Student: What is the target, and where does the antibody sit?

Tutor: It is a HicA family toxin from a type II toxin-antitoxin system of Candidatus Daviesbacteria. The site spans loops and the adjoining strands and helices. All structures and binding effects here are predicted rather than measured.

Student: The target sequence is: MPKIYTPKQVLSKFKKLGFVEDRQSGSHKILFHPQTQARAVIPVHIKELPKGTFAAILRESKITKKEFERV

The starting Fv, numbered sequentially along each chain, is: VH: EVQLVESGGGLVQPGGSLRLSCAASGYTGDTSLMNWVRQAPGKGLEWMGWILDYDDTTIYADSVKGRFTFSLDTSKSTAYLQMNSLRAEDTAVYYCARNFVFRGETYWGQGTLVTVSS VL: DIQMTQSPSSLSASVGDRVTITCKASQNILNFLAWYQQKPGKAPKALIYSADTLQSGVPYRFSGSGSGTDFTLTISSLQPEDFATYYCQQYFSTINTFGQGTKVEIK

Computed backbone of the complex, before any changes:
């Protein structure tokens, strides 16, 4: 079954993957990965991330789903 | 087991060109940066840049920008370093180093010597 | 570029000694710091990443500490195979830099 993630779950996993918070811009937290320069823009004022939004976050941050789920 | 083997080093005249290869084995499916690092005789390590296997994003150190080009052939698990306009100060042992971005580990090849001399 | 300064440049020690090597960054690099060992004529070997995390297969006598700008590699009880040159590397910036190296010699 496809898993649905909350913003808090995504933020926690991204920090374990080496992303650091750049800043918060209103309803979004902006993270970057210092090595790869990849950025993640994570909406934080929603209960659950839609699957399409989650897939786009992984793609823009240059993370495979396998790598994300391993942490 | 992750292994890296560099090849293609040798003697070349100033102004010449040379292509190095870094063959990787022990494929894991994990995202990695292939770094190139050189070490002139009796000197420390000098980082030259990296190429990301996710999308071929490439970063070069200023000392080699414009003269050296990194590339990947993912079907052969091989990274390439094309060196042009070689100078005497490019004489060094050239290493590839594979860093697994989200695991943290780094693995080094054995190095290949490039000598730039008349 | 972020400069990495190692201290000392070299040291002499005996088997069994506790050895401490420091690395100082010219700006805050959080914990994006690695340590490598290189023996003469050999390729470098990774010891530590993220300032304090041991790479698999590295003996527990090696440990790393620090964050921000000041970092330390410690060898708790020096062994004959530990005589080598040690390098730190920052990878906080997309442009990476190595320290100049610290040579650990037998006394």
């Amino acid at each position: 079954m496809p898993k649905i993630y909350t913003p808090k779950q995504v933020l926690s996993k991204f920090k374990k993957l080496g992303f650091v918070e750049d800043r918060q811009s209103g309803s979004h937290k902006i993270l970057f990965h210092p090595q790869t320069q990849a950025r993640a823009v994570i909406p934080v004022h929603i209960k659950e991330l839609p699957k399409g939004t989650f897939a786009a976050i992984l793609r823009e941050s240059k993370i495979t789903k396998k790598e994300f789920e391993r942490v | 087991e992750v292994q890296l083997v560099e090849s293609g080093g040798g003697l070349v005249q100033p102004g010449g060109s040379l292509r190095l290869s870094c063959a990787a084995s022990g494929y894991t499916g994990d995202t990695s940066l292939m770094n190139w690092v050189r070490q002139a005789p009796g000197k420390g390590l000098e980082w030259m840049g990296w190429i990301l296997d996710y999308d071929d994003t490439t970063i070069y150190a200023d000392s080699v920008k414009g003269r050296f080009t990194f590339s990947l052939d993912t079907s052969k698990s091989t990274a390439y370093l094309q060196m042009n306009s070689l100078r005497a100060e490019d004489t060094a042992v050239y290493y590839c180093a594979r860093n697994f971005v989200f695991r943290g580990e780094t693995y080094w090849g054995q190095g290949t010597l490039v000598t730039v001399s008349s | 570029d972020i400069q990495m300064t190692q201290s000392p440049s070299s040291l002499s020690a005996s088997v069994g000694d506790r050895v401490t090597i420091t690395c100082k960054a010219s700006q805050n690099i959080l914990n994006f710091l690695a340590w490598y060992q290189q023996k003469p004529g050999k390729a470098p070997k990774a010891l530590i990443y993220s300032a304090d995390t041991l790479q698999s297969g590295v003996p527990y006598r090696f440990s790393g500490s620090g964050s921000g700008t000041d970092f330390t590699l410690t060898i708790s009880s020096l062994q004959p195979e530990d005589f080598a040159t040690y390098y730190c590397q920052q990878y906080f910036s997309t442009i990476n830099t190595f320290g100049q190296g610290t040579k650990v010699e037998i006394k």

VL Phe32 and VL Phe92 both rest against target Pro34. What happens with VL F32R plus F92G?

Tutor: Computed binding goes down sharply, and no reliable pose emerges. Aromatic faces suit a proline ring, so losing both plausibly removes useful packing, though the two effects cannot be separated.

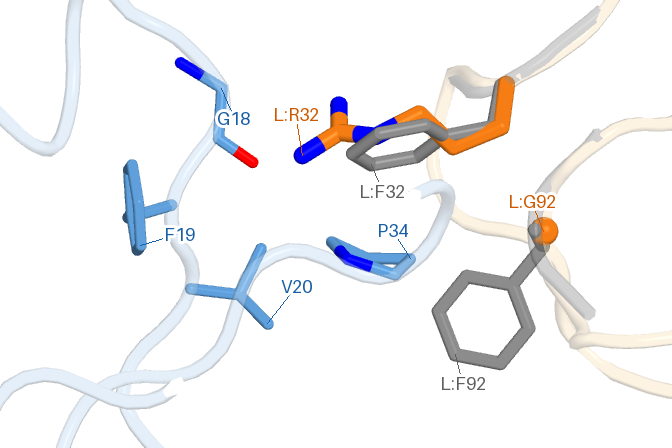
VL F32R and F92G overlaid on the earlier pose near target Gly18, Phe19, Val20 and Pro34, with old side chains gray, new ones orange and target residues blue. Only one of the repeated predictions is pictured each time, with dashes for its possible hydrogen bonds; some don't hold up in repeat predictions, and the text doesn't count them.

Student: VH Leu33 lies against target Gln35, and VH Asp55 forms a salt bridge with target Lys62. What about VH L33E with D55V?

Tutor: The pair is expected to hurt badly, leaving the antibody without a dependable placement. Putting charge at a packing contact or removing it from the salt bridge could each be responsible.

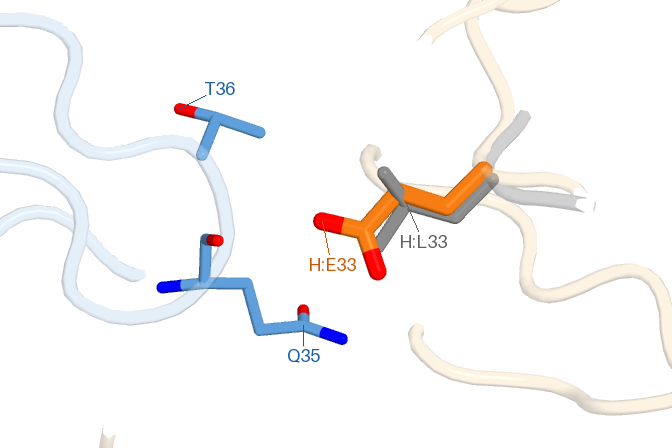
VH L33E overlaid on the earlier pose, beside target Gln35 and Thr36.

Student: And VH D55N alone, opposite that lysine?

Tutor: It is predicted to impair binding severely. The pose changes, and VH Asn55 only grazes target Val20. Asparagine is similar in size to aspartate but neutral, which suggests that the charge matters.

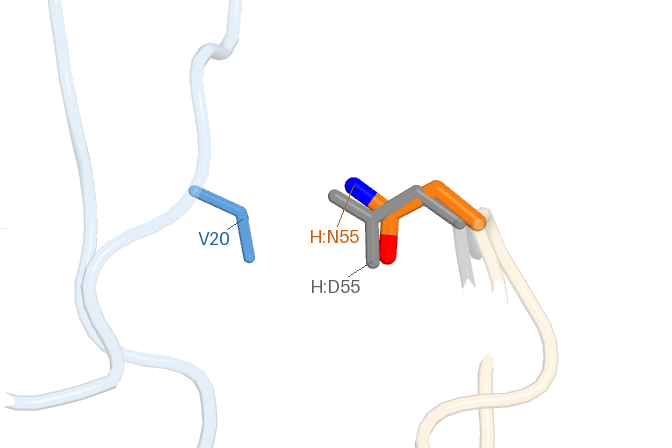
VH D55N near target Val20, with the earlier binder superposed on the variant's pose.

Student: What does VL F92I do, replacing a ring that meets target Pro34?

Tutor: Computed binding goes down. The antibody sits differently, with VL Ile92 just brushing target Thr36. A branched hydrophobic side chain may not reproduce the flat ring's packing.

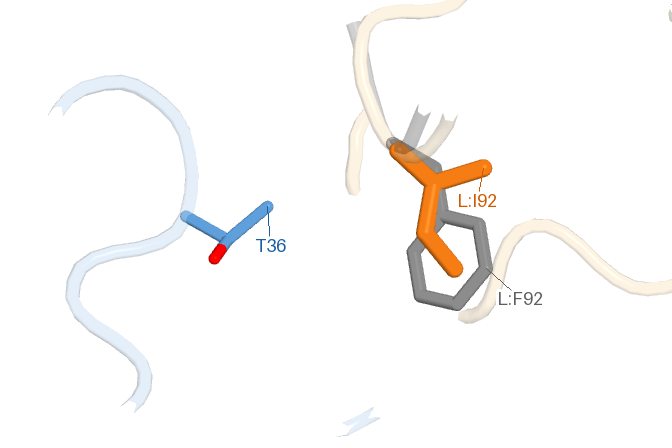
VL F92I near target Thr36, with the earlier binder superposed on the variant's pose.

Student: And VL F92V at the same proline contact?

Tutor: That is expected to reduce affinity greatly. Again the pose differs, and VL Val92 scarcely reaches target Thr36. Being smaller than isoleucine, valine probably replaces even less of the ring's surface.

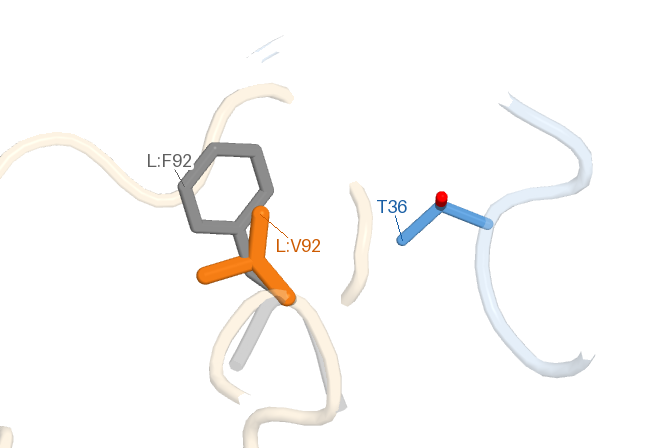
VL F92V near target Thr36, with the earlier binder superposed on the variant's pose.

Student: How does VH D55R fare, where aspartate pairs with target Lys62?

Tutor: Computed binding goes down steeply. VH Arg55 finds no lasting contact, perhaps because the lysine repels it. Every replacement here is consistent with a need for negative charge.

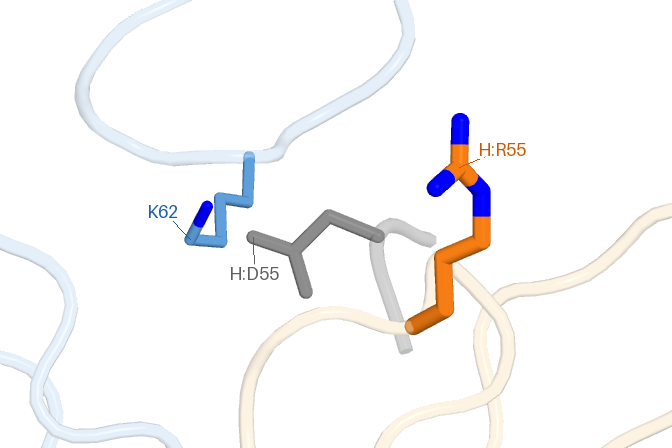
VH D55R and target Lys62.

Student: What about VH L33F, at the leucine against target Gln35?

Tutor: Predicted binding is about the same, so the starting design remains the running best. VH Phe33 meets both target Gln35 and Thr36. There seems to be room for a ring, but no clear reward.

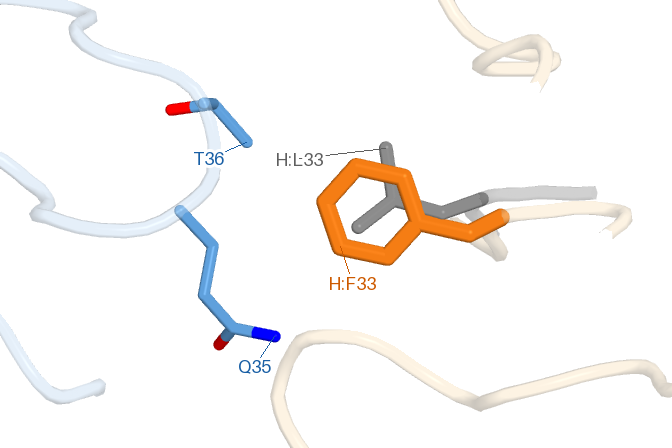
VH L33F with target Gln35 and Thr36.

Student: VH Leu52 skims target Thr36 and Lys62, while VL Tyr91 leans on target Gln35. What follows from VH L52Q with VL Y91Q?

Tutor: Computed binding hardly moves, and neither substitution is kept. VH Gln52 retains the faint contacts, while VL Gln91 only brushes target Gln35. Hydrogen bonds appear from the VH Thr28 backbone to target Lys66, and from VL Thr94 and the VL Phe92 backbone to the backbone of target Gln35. These may offset the lost packing.

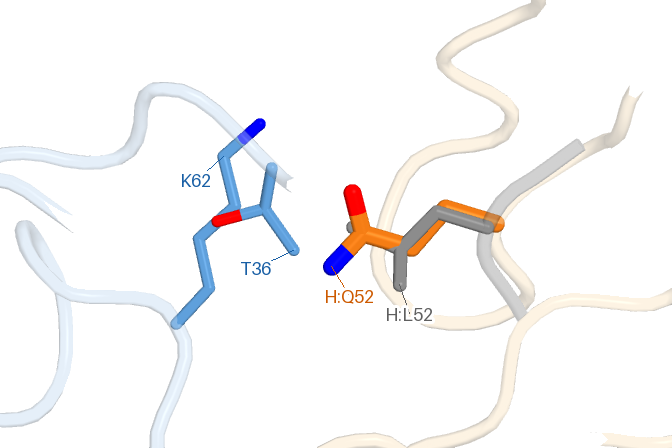
VH L52Q with target Thr36 and Lys62.

Student: VH Tyr54 lies along target Lys62, and VH Ile59 grazes target Gln37. What of VH Y54N plus I59G?

Tutor: This variant is expected to hurt. VH Asn54 hardly reaches the lysine and VH Gly59 has no stable contact, although VL Thr94 gains a hydrogen bond to target Gln37. Lost packing against the lysine may be the cost, or glycine may loosen the antibody's backbone.

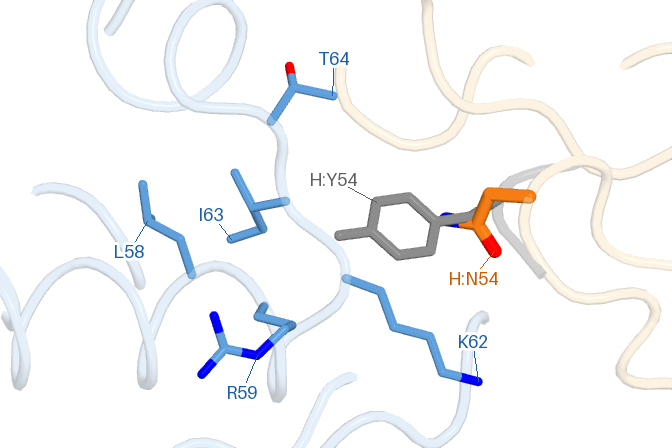
VH Y54N with target Leu58, Arg59, Lys62, Ile63 and Thr64.

Student: VL Leu30 lightly touches target Val20. What does VL L30N do?

Tutor: It is predicted to improve binding and becomes the running best. VL Asn30 touches that valine just as lightly, so the contacts do not explain the gain. A polar side chain may simply suit this edge of the interface.

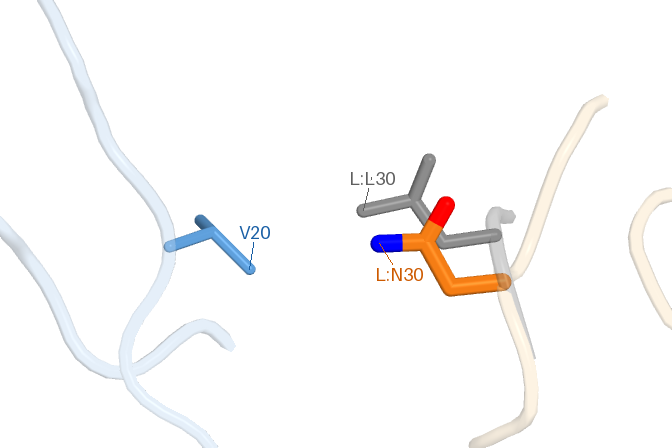
VL L30N beside target Val20.

Student: On that background, VH Trp50 rests on target Thr36 and VH Asn99 hydrogen-bonds to target Gln35. What about VH W50Y with N99D?

Tutor: Together they are expected to reduce affinity substantially. The pose shifts: VH Tyr50 meets target Gln35, VH Asp99 has no persistent partner, and VH Phe102 loses its packing with target Phe19 and Ile63. The smaller ring or the loss of the amide's hydrogen-bond donor could be the cause.

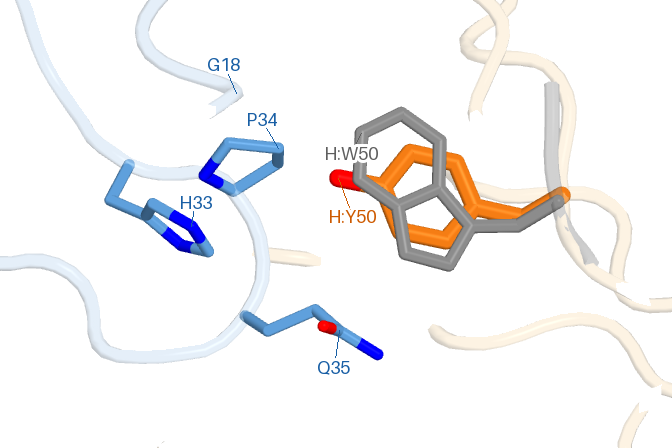
VH W50Y near target Gly18, His33, Pro34 and Gln35, with the earlier binder superposed on the variant's pose.

Student: VL Phe32 now contacts target Gly18 and Pro34, and VL Tyr91 contacts target Gln35. What happens with VL F32R plus Y91F?

Tutor: Computed binding goes far down, with no trustworthy pose. Both variants containing VL F32R fare poorly, which casts suspicion on it, but neither isolates it, and the tyrosine hydroxyl could matter too.

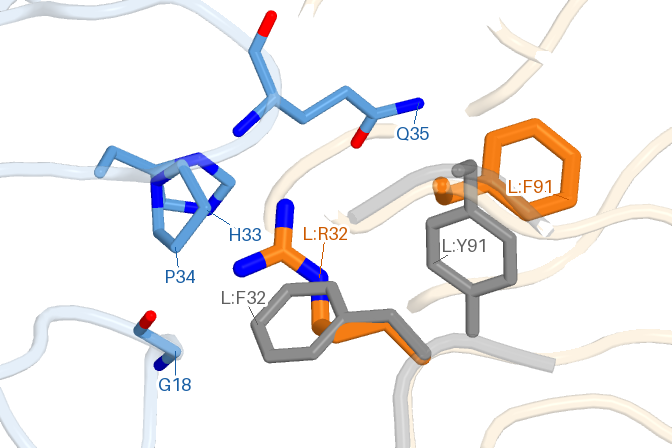
VL F32R and Y91F overlaid on the earlier pose near target Gly18, His33, Pro34 and Gln35.

Student: VH Thr31 hydrogen-bonds to target Glu67 through both backbone and side chain, and VH Tyr54 flanks target Lys62. How about VH T31K with Y54D?

Tutor: They are predicted to impair binding greatly, and the placement becomes uncertain. The new charges look complementary to the target's, but probably cannot replace a well-positioned hydroxyl and aromatic packing. Either substitution could dominate.

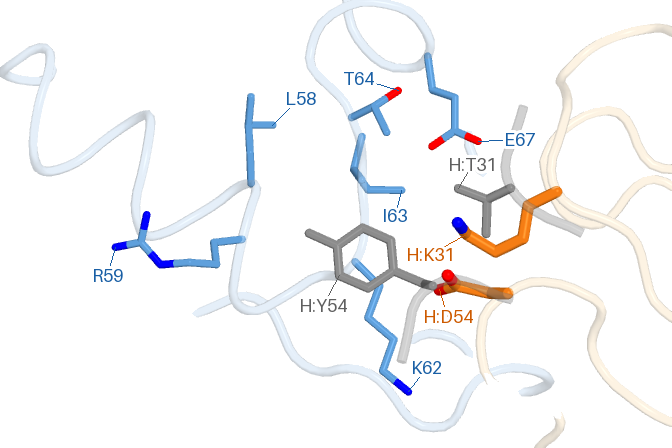
VH T31K and Y54D with target residues including Lys62 and Glu67.

Student: VH Thr28 has no consistent target contact, while VH Asn99 bonds to target Gln35. What do VH T28P and N99Q give?

Tutor: They are expected to enhance affinity, and both join the running best. VH Pro28 grazes target Lys66, and VH Gln99 keeps the hydrogen bond to target Gln35. Proline might stiffen its loop, or the longer amide might reach its partner more comfortably.

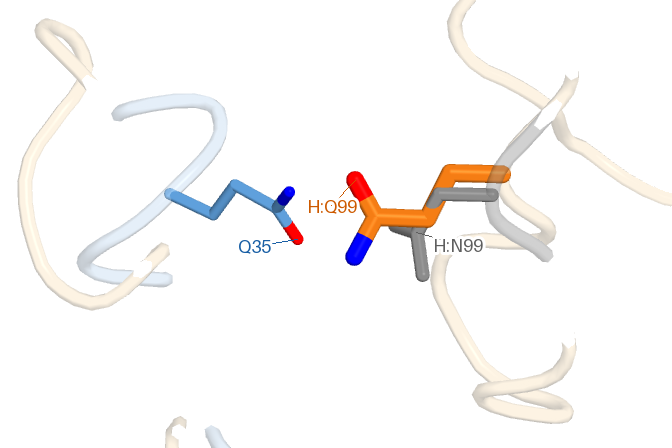
VH N99Q with target Gln35.

Student: What about VH P28T, undoing the proline near target Lys66?

Tutor: Computed binding is essentially unchanged, and the running best keeps proline. VH Thr28 makes the same glancing contact. Since proline appears dispensable, VH N99Q probably supplies most of the preceding gain.

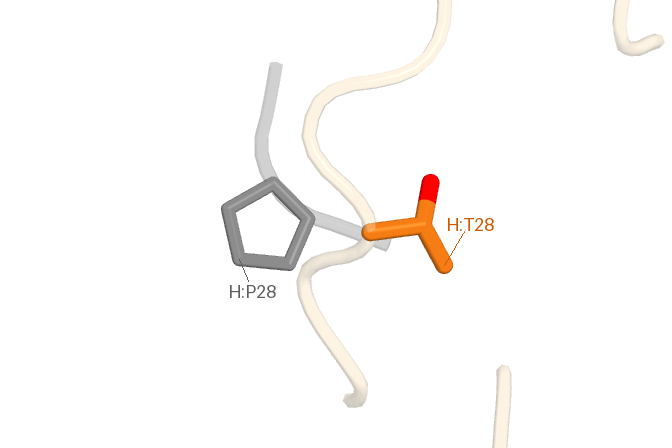
VH P28T, with no target residue near enough to draw.

Student: Which design is best overall?

Tutor: The one carrying VL L30N, VH T28P and VH N99Q. Its predicted binding is far better than the starting design's, with moderate confidence in the modelled interface. Its sequence is: VH: EVQLVESGGGLVQPGGSLRLSCAASGYPGDTSLMNWVRQAPGKGLEWMGWILDYDDTTIYADSVKGRFTFSLDTSKSTAYLQMNSLRAEDTAVYYCARQFVFRGETYWGQGTLVTVSS VL: DIQMTQSPSSLSASVGDRVTITCKASQNINNFLAWYQQKPGKAPKALIYSADTLQSGVPYRFSGSGSGTDFTLTISSLQPEDFATYYCQQYFSTINTFGQGTKVEIK

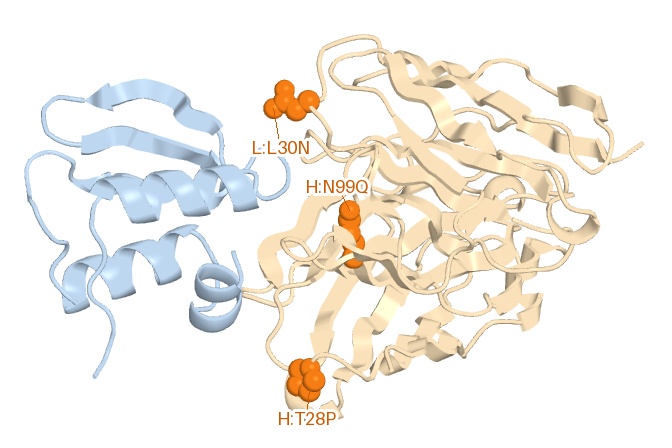
The final complex, with the target pale blue, the binder pale orange and side chains that differ from the start as orange spheres.

Student: So what does this target want from a binder?

Tutor: The predictions favor surrounding target Lys62 with an acid at VH 55, an aromatic ring at VH 54 and a hydrogen bond from VH Thr57. Target Pro34 suits a ring at VL 92 and probably VL 32. Target Gln35 suits a neutral amide at VH 99, preferably glutamine, with leucine or phenylalanine at VH 33. At the rim, asparagine is favored over leucine at VL 30.

The model also has VH Thr31 bonding to target Glu67, VH Asp30 pairing with target Lys66 and Arg70, VH Trp50 against target Thr36, and VH Phe102 among target Leu17, Phe19, His33 and Ile63, though no variant tests these individually.

The predictions argue against neutralizing or reversing the charge of VH Asp55, shrinking VL Phe92 to an aliphatic side chain, and, more tentatively, putting charges where neutral residues already pack or hydrogen-bond.